Fitting a nanobody to a DUF167 protein

The starting design is a 125-residue nanobody that sits against a charged, mostly helical surface of a DUF167 domain-containing protein from the fungal family Chaetomiaceae. The target sequence may be just one domain of that protein. All structures and binding effects described here are computed, with nothing measured.

The target: MASRAIWYELAAKQAARNTLFLRCDITTGAPTSRQGIIAITEPAIKISVAAPARERRANHAVVKVLAEALNLRESNVQIIRGIKSRVKTFTAQGWWIDEPGEDRCLRRVLEYLEEARLNGGRRR

The starting nanobody: QVQLQESGGGLVQPGGSLRLSCAASGLTSSIRIMGWFRQAPGKEREFVAMIFIRSGIADYADSVKGRFTISRDNGKNTVYLQMDSLKPEDTAVYYCAAESRGSYSGGYGYGFDSWGQGTQVTVSS

Predicted starting complex, target first:
Amino acid sequence: MASRAIWYELAAKQAARNTLFLRCDITTGAPTSRQGIIAITEPAIKISVAAPARERRANHAVVKVLAEALNLRESNVQIIRGIKSRVKTFTAQGWWIDEPGEDRCLRRVLEYLEEARLNGGRRR
Amino acid sequence: QVQLQESGGGLVQPGGSLRLSCAASGLTSSIRIMGWFRQAPGKEREFVAMIFIRSGIADYADSVKGRFTISRDNGKNTVYLQMDSLKPEDTAVYYCAAESRGSYSGGYGYGFDSWGQGTQVTVSS
């Protein structure tokens, strides 16, 4: 079975936050003009960053790309798996992710990522 | 900034139809989403519909699915809400809203940072 690139977990109780999960496949060392979301595929969101692979700067560059795409602060996006791997998993939290409606949330995520992909690919 | 102007509200009988319009002006190229909310007296503002300006993909509250349709014009600066099969419980002030790229505030929730002044819709026999 193909795994999903994007999934969502509802808060178990009112004090906890809903959490969005994003599986990403990272290419490092790209020109700055090509940094961004390259493709949205079923197993992974393909992301290109200018930062070198060996440094924590690659992980931070991806956080920045995702936060900008999702209209979230960088502090709301965190890497939780694959810190030293090409394939990485991030979480995101924010007020529009906490709103009711998982399907509405996931459609919004896909629209934001696709907008970012189109803008990043054509550099504006 | 973005300014939003609603029009098309009014009085209509149950089962009737109305079409609301919302014209955006100002920094309209930054708008990612436009939508409609409503607030009945004594109730909290609730989501009605939204449309992504780039793709035209729309989403609706369950209470209006199949009766209301949100759309945009070719210029993408105006959105419409076609309201069919209106019921007395649809009576409310309807607000247009927009979300702009780069906004981090929640506004009145749902992520919208620009709001119109509202237009009254009254469904009564």

Numbering runs sequentially along each chain, without an antibody scheme. The binder's CDR2 lies along a target helix, with Phe52 against the target's Arg108 and Glu111, and Asp59 forming salt bridges to its Arg104 and Arg107. CDR1 meets the target's Tyr112 and Glu115, while CDR3 reaches the loop around its Asn71. Each step mutates the best design so far, called the template, and is compared with it.

What does phenylalanine in place of Tyr104 do in CDR3? It is predicted to be neutral, and the template stays. The tyrosine rests against the target's Asn71 and Leu72, and the phenylalanine against Leu72 and Arg73. Either ring can cover this loop, so the hydroxyl seems to add little.

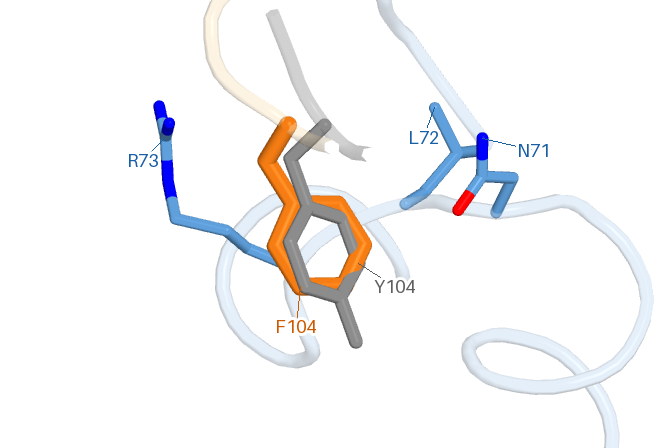
Phenylalanine in place of Tyr104 near the target's Asn71, Leu72 and Arg73, with the old side chain gray, the new one orange and target residues blue. Dashes in these pictures mark polar contacts in a single prediction; the text follows the consensus of the predictions, so the two can differ.

What if phenylalanine in place of Tyr104 comes with phenylalanine in place of Ser105? The pair is predicted to destabilize the complex, and the binder can no longer be placed reliably. Ser105 only grazes the target's Trp95 in the template. Since the first mutation is neutral alone, suspicion falls on the bulky ring at 105, at least in this combination.

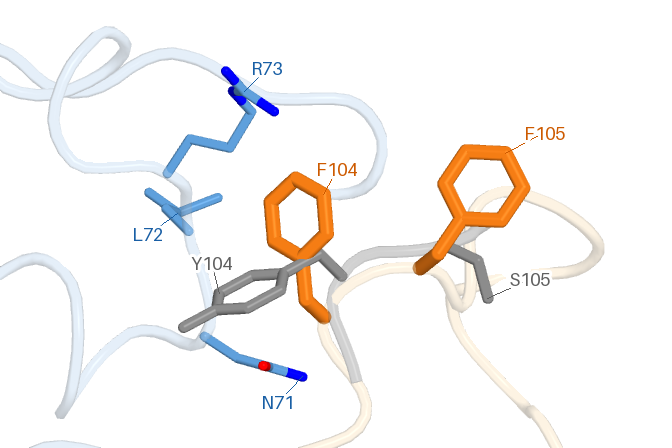
Phenylalanine in place of Tyr104 and Ser105, with the target's Asn71, Leu72 and Arg73.

How does CDR2 take lysine in place of Phe52 and leucine in place of Ile57? The result is a large predicted loss, with no trustworthy pose. Phe52 lies against the target's Arg108 and Glu111, while Ile57 hardly reaches Glu111. Lysine gives up a flat ring and could put positive charge beside an arginine, though the two mutations cannot be judged separately.

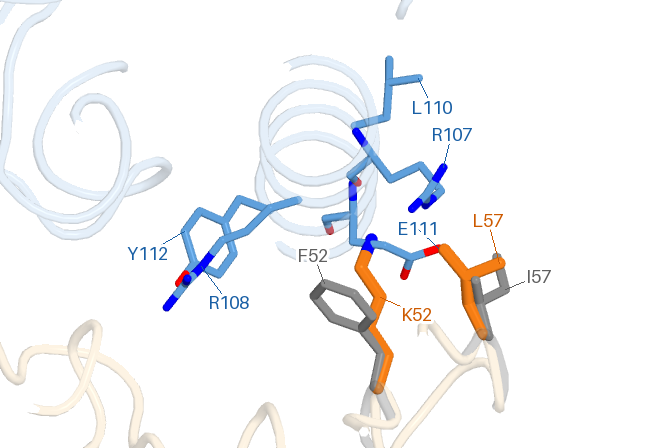
Lysine in place of Phe52 and leucine in place of Ile57, laid onto the earlier pose beside the target's Arg108, Glu111 and Tyr112.

And leucine in place of Phe52, on its own? This variant is predicted to bind far more weakly, and its position on the target is uncertain. Leucine is hydrophobic too, so the broad aromatic face probably matters for lying along the target's Arg108 and Glu111.

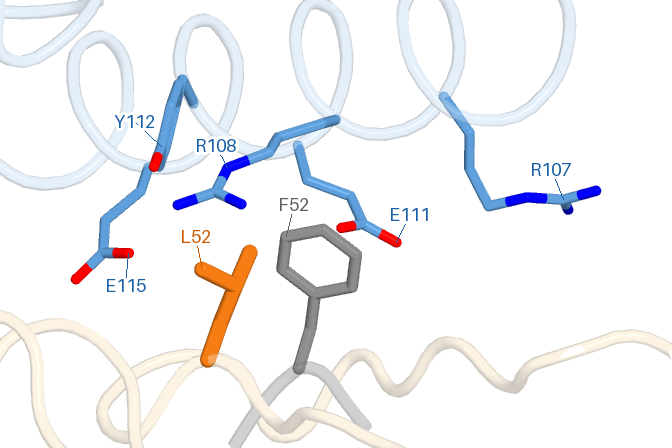
Leucine in place of Phe52, with the target's Arg107, Arg108, Glu111 and Tyr112.

What about tyrosine in place of Met50, also in CDR2? The modelled interface improves, and this becomes the template. Both side chains lean on the target's Arg104, but a ring with a polar tip may suit an arginine better than methionine does. The backbone of the binder's Tyr60 gains a hydrogen bond to Arg104, while the binder's Glu99 loses its salt bridge to the target's Arg108.

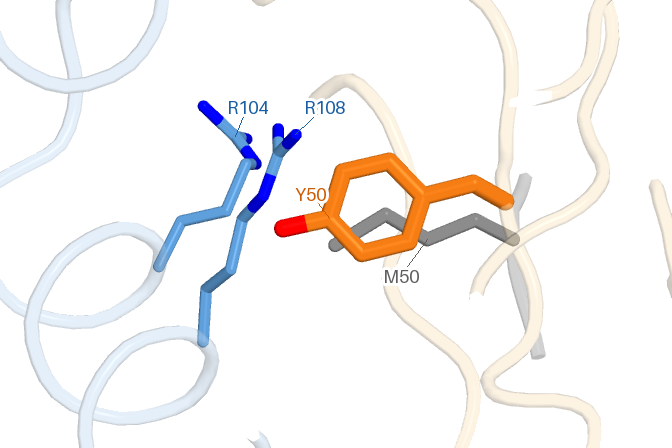
Tyrosine in place of Met50, with the target's Arg104 and Arg108.

What follows from methionine in place of Gly111 in CDR3? It is predicted to be strongly deleterious. The glycine just brushes the target's Trp95 and Trp96, whereas methionine presses against Asn71 and Trp95, and the binder's Tyr60 loses its bond to the target's Arg104. Added contact is not necessarily useful: the loop may need glycine's small size or backbone freedom.

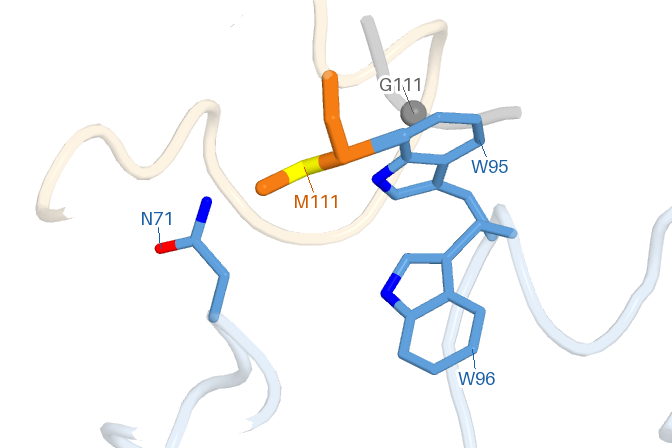
Methionine in place of Gly111, with the target's Asn71, Trp95 and Trp96.

How does leucine in place of Phe52 fare with Tyr50 nearby? It is a predicted loss, this time with a pose to inspect. Leucine keeps contact with the target's Glu111 but not Arg108. The binder's Glu99 regains its salt bridge, yet its Ile33 and Phe47 come away from the target's Tyr112 and Arg104, respectively. The ring appears to help seat the surrounding residues.

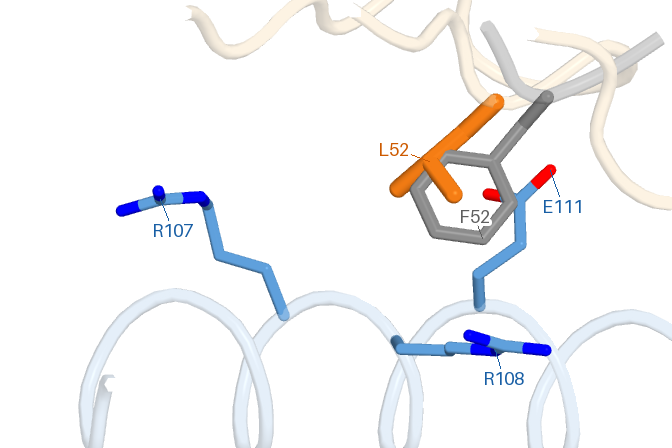
Leucine in place of Phe52 in the Tyr50 template, with the target's Arg107, Arg108 and Glu111.

What happens with serine in place of Asp59? Predicted binding is essentially unchanged, so the template stands. Aspartate pairs with the target's Arg104 and Arg107, while serine scarcely reaches Arg107. Some hydrogen bonds elsewhere also go, but the binder's Phe52 gains the target's Tyr112 and its Glu99 pairs with Arg108. These may compensate, and exposed salt bridges often contribute less than their appearance suggests.

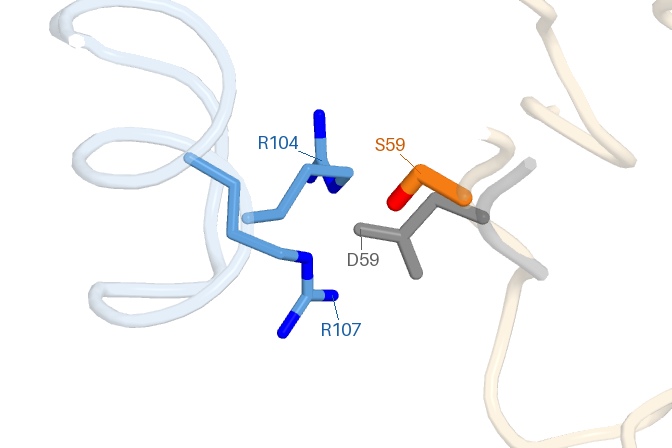
Serine in place of Asp59, with the target's Arg104 and Arg107.

What comes of swapping ring and charge, with aspartate in place of Tyr50 and tyrosine in place of Asp59? The modelled interface deteriorates sharply. Asp50 takes over the salt bridges to the target's Arg104 and Arg107, and Tyr59 lies against both. However, the binder's Ile33 leaves the target's Tyr112, and its Tyr60 and Ser103 lose hydrogen bonds. Where the ring and charge sit seems to matter, though neither mutation is tested alone.

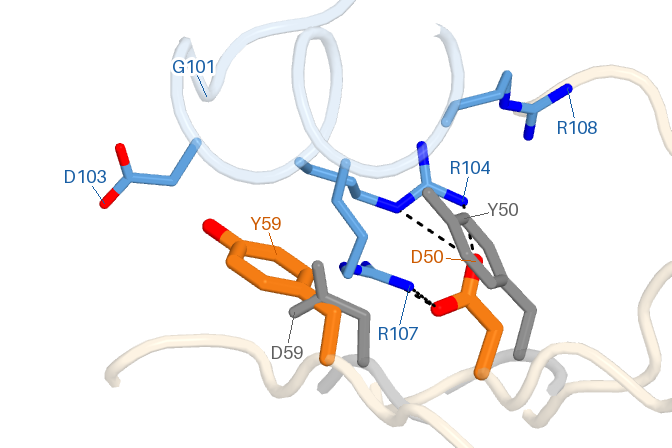
Aspartate in place of Tyr50 and tyrosine in place of Asp59, with the target's Arg104, Arg107 and Arg108.

What of lysine in place of Arg54 in CDR2, with aspartate in place of Tyr110 in CDR3? The variant is predicted to bind more weakly, and its pose moves. Arg54 has a salt bridge to the target's Glu111, whereas lysine hydrogen-bonds to Asn119 and comes near the like charge of Arg122. Tyr110 touches the target's Glu99, Arg104 and Arg108, while aspartate meets only the nonpolar Trp95. Either change could be responsible.

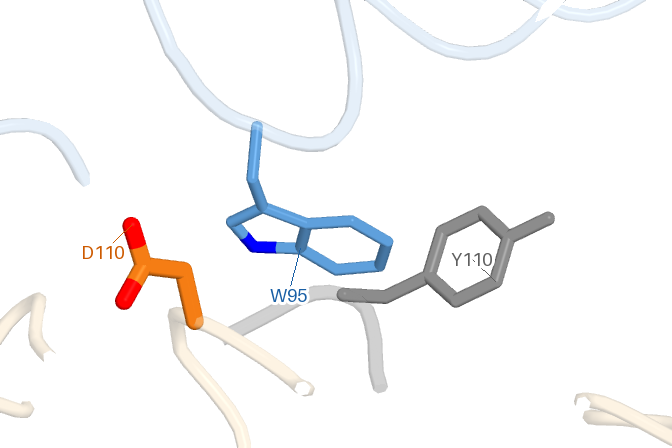
Aspartate in place of Tyr110 near the target's Trp95, with the old binder laid onto the new pose.

What does asparagine in place of Phe52 bring? A large predicted loss, and no dependable placement of the binder. A small polar amide presumably cannot cover the target's Arg108 and Glu111 as the ring does, which fits the other replacements here.

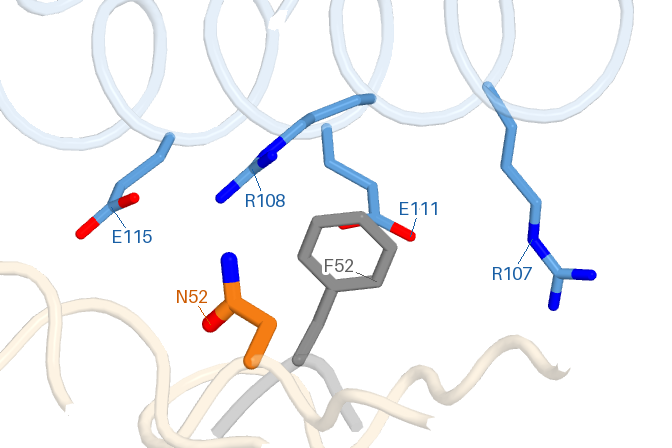
Asparagine in place of Phe52, with the target's Arg107, Arg108 and Glu111.

How about glutamate in place of Asp59? It is predicted to stabilize the complex and joins Tyr50 in the template. Aspartate forms salt bridges with the target's Arg104 and Arg107. Glutamate keeps only the Arg107 bridge in this model, but lies along both arginines. With serine neutral here, the benefit may come from the longer side chain's fit more than from charge alone.

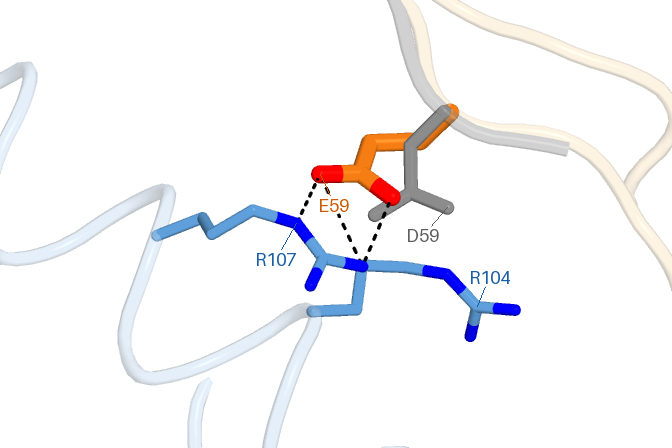
Glutamate in place of Asp59, with the target's Arg104 and Arg107.

What is the effect of phenylalanine in place of Tyr50? The mutation is predicted to be strongly deleterious. Either ring touches the target's Arg104, although the binder's Phe47 now loses its contact with that residue. The missing hydroxyl seems important in this polar setting, but the contacts do not explain so large an effect.

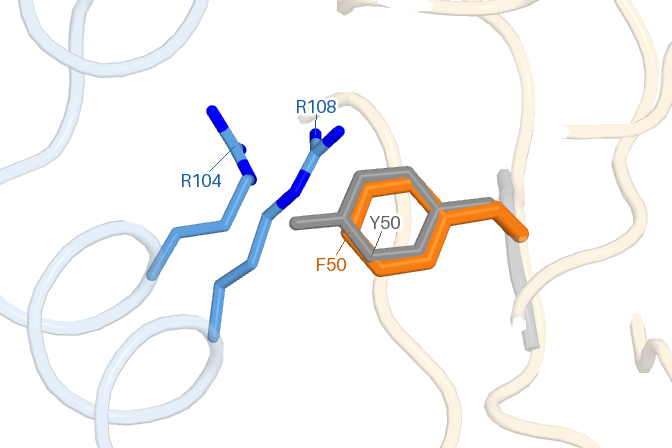
Phenylalanine in place of Tyr50, with the target's Arg104 and Arg108.

What about leucine in place of Arg32 in CDR1, together with asparagine in place of Glu59? The pair is predicted to be neutral and is not kept. Arginine's links to the target's Ala69, Tyr112 and Glu115 give way to a leucine contact with Asn71, and the salt bridge from position 59 to the target's Arg107 becomes a hydrogen bond. The binder also resettles, bringing its Tyr50 to the target's Glu111 and its Phe52 to Tyr112 and Glu115, which may offset the losses.

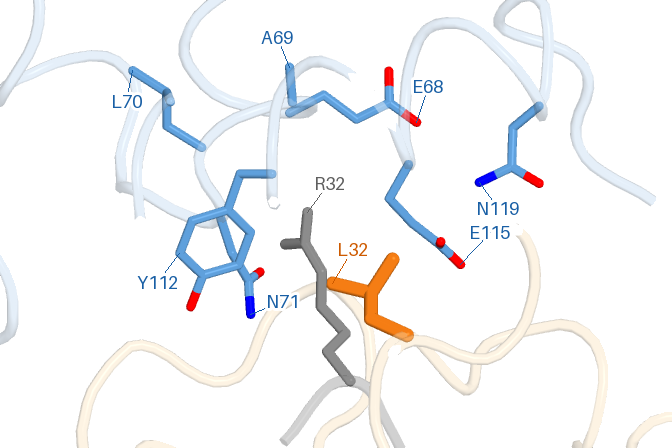
Leucine in place of Arg32, with the target's Ala69, Asn71, Tyr112 and Glu115.

What do histidine in place of Ser55 and asparagine in place of Ile57 do in CDR2? Together they give a predicted gain, and both enter the template. Serine offers only a hydrogen bond to the target's Glu111. Histidine bonds to that residue's side chain and backbone and spreads across Glu114, Glu115 and Leu118. Asparagine turns isoleucine's glancing contact with Glu111 into a hydrogen bond. Donors plausibly suit this acidic patch, though the credit cannot be divided.

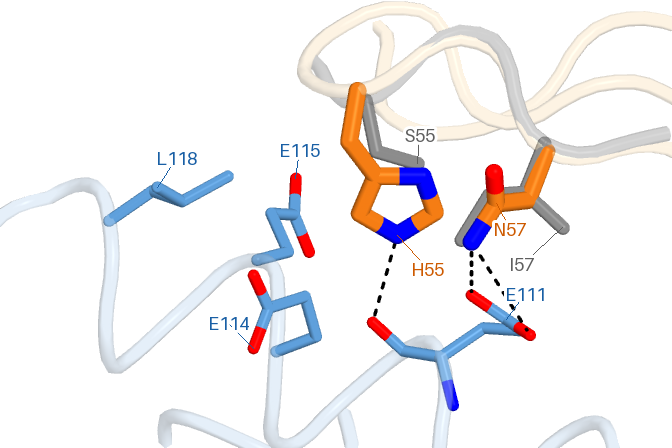
Histidine in place of Ser55 and asparagine in place of Ile57, with the old binder laid onto the new pose near the target's Glu111, Glu114, Glu115 and Leu118.

How does methionine in place of Ile33 fare in CDR1? It is predicted to destabilize the complex considerably. Isoleucine sits against the target's Tyr112, while methionine only skims Tyr112 and Arg108. The binder's Phe52 and Glu99 also lose their hold on Arg108. The compact, branched side chain may brace this area in a way a flexible one cannot.

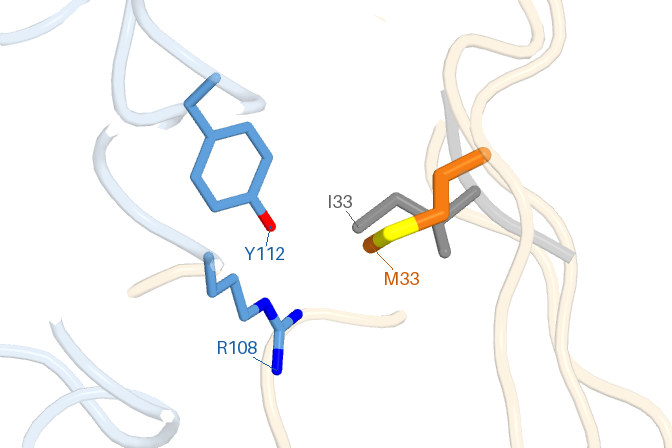
Methionine in place of Ile33, with the target's Arg108 and Tyr112.

And glutamate in place of Arg101 in CDR3? The modelled interface deteriorates greatly. Both residues make only faint contact with the target's Asn71, so direct contacts do not account for it. The reversed charge might be unwelcome near the target's Glu115, which Arg101 pairs with in the starting design, or it might alter the loop's shape.

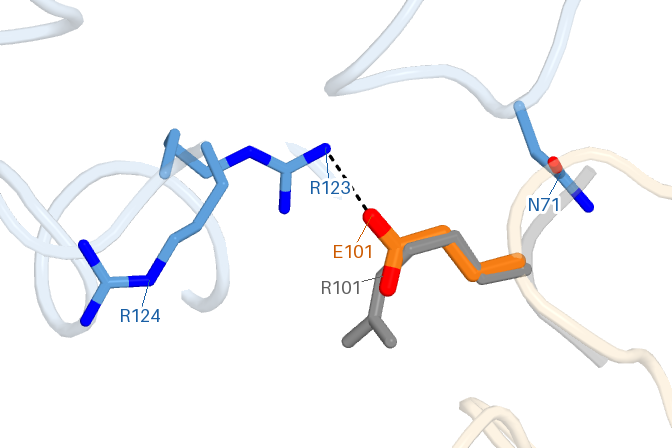
Glutamate in place of Arg101, with the target's Asn71, Arg123 and Arg124.

The best design overall carries Tyr50, His55, Asn57 and Glu59, all in CDR2. It is predicted to bind far more tightly than the starting nanobody, and its interface is modelled with confidence.

Its sequence: QVQLQESGGGLVQPGGSLRLSCAASGLTSSIRIMGWFRQAPGKEREFVAYIFIRHGNAEYADSVKGRFTISRDNGKNTVYLQMDSLKPEDTAVYYCAAESRGSYSGGYGYGFDSWGQGTQVTVSS

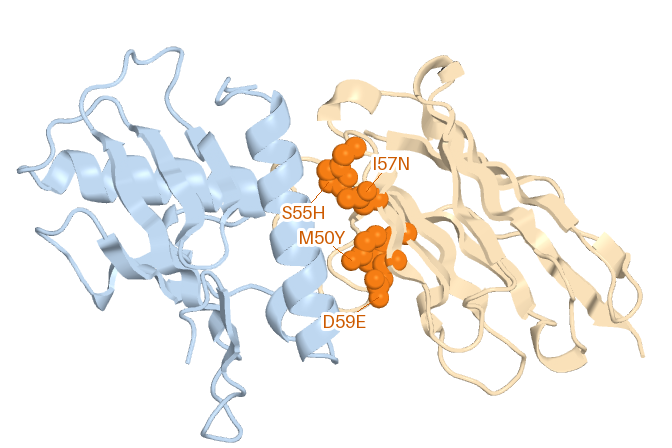
The final complex, with the target pale blue, the binder pale orange and the side chains that differ from the start as orange spheres.

The predictions favor a binder that follows the changing charge along the target's helix from Arg104 to Leu118. At the basic end, they favor tyrosine at binder position 50, which finally rests on the target's Arg108, and glutamate at 59, which finally pairs with Arg104 and Arg107, although neutral residues there can be tolerated. In the middle, the binder's Phe52 ring and branched Ile33 cover the target's Arg108 and Tyr112. At the acidic end, the hydrogen-bond donors His55 and Asn57 are favored as a pair around the target's Glu111.

In CDR3, the predictions favor keeping a ring at 104, glycine at 111 and arginine at 101, and more tentatively a small residue at 105. The binder's Arg54 and Tyr110 are worth keeping too, though they are only tested together. The changes to avoid are removing the ring at 52 or the hydroxyl at 50, putting a flexible methionine at 33, adding bulk beside the target's Trp95, and reversing the charge at 101.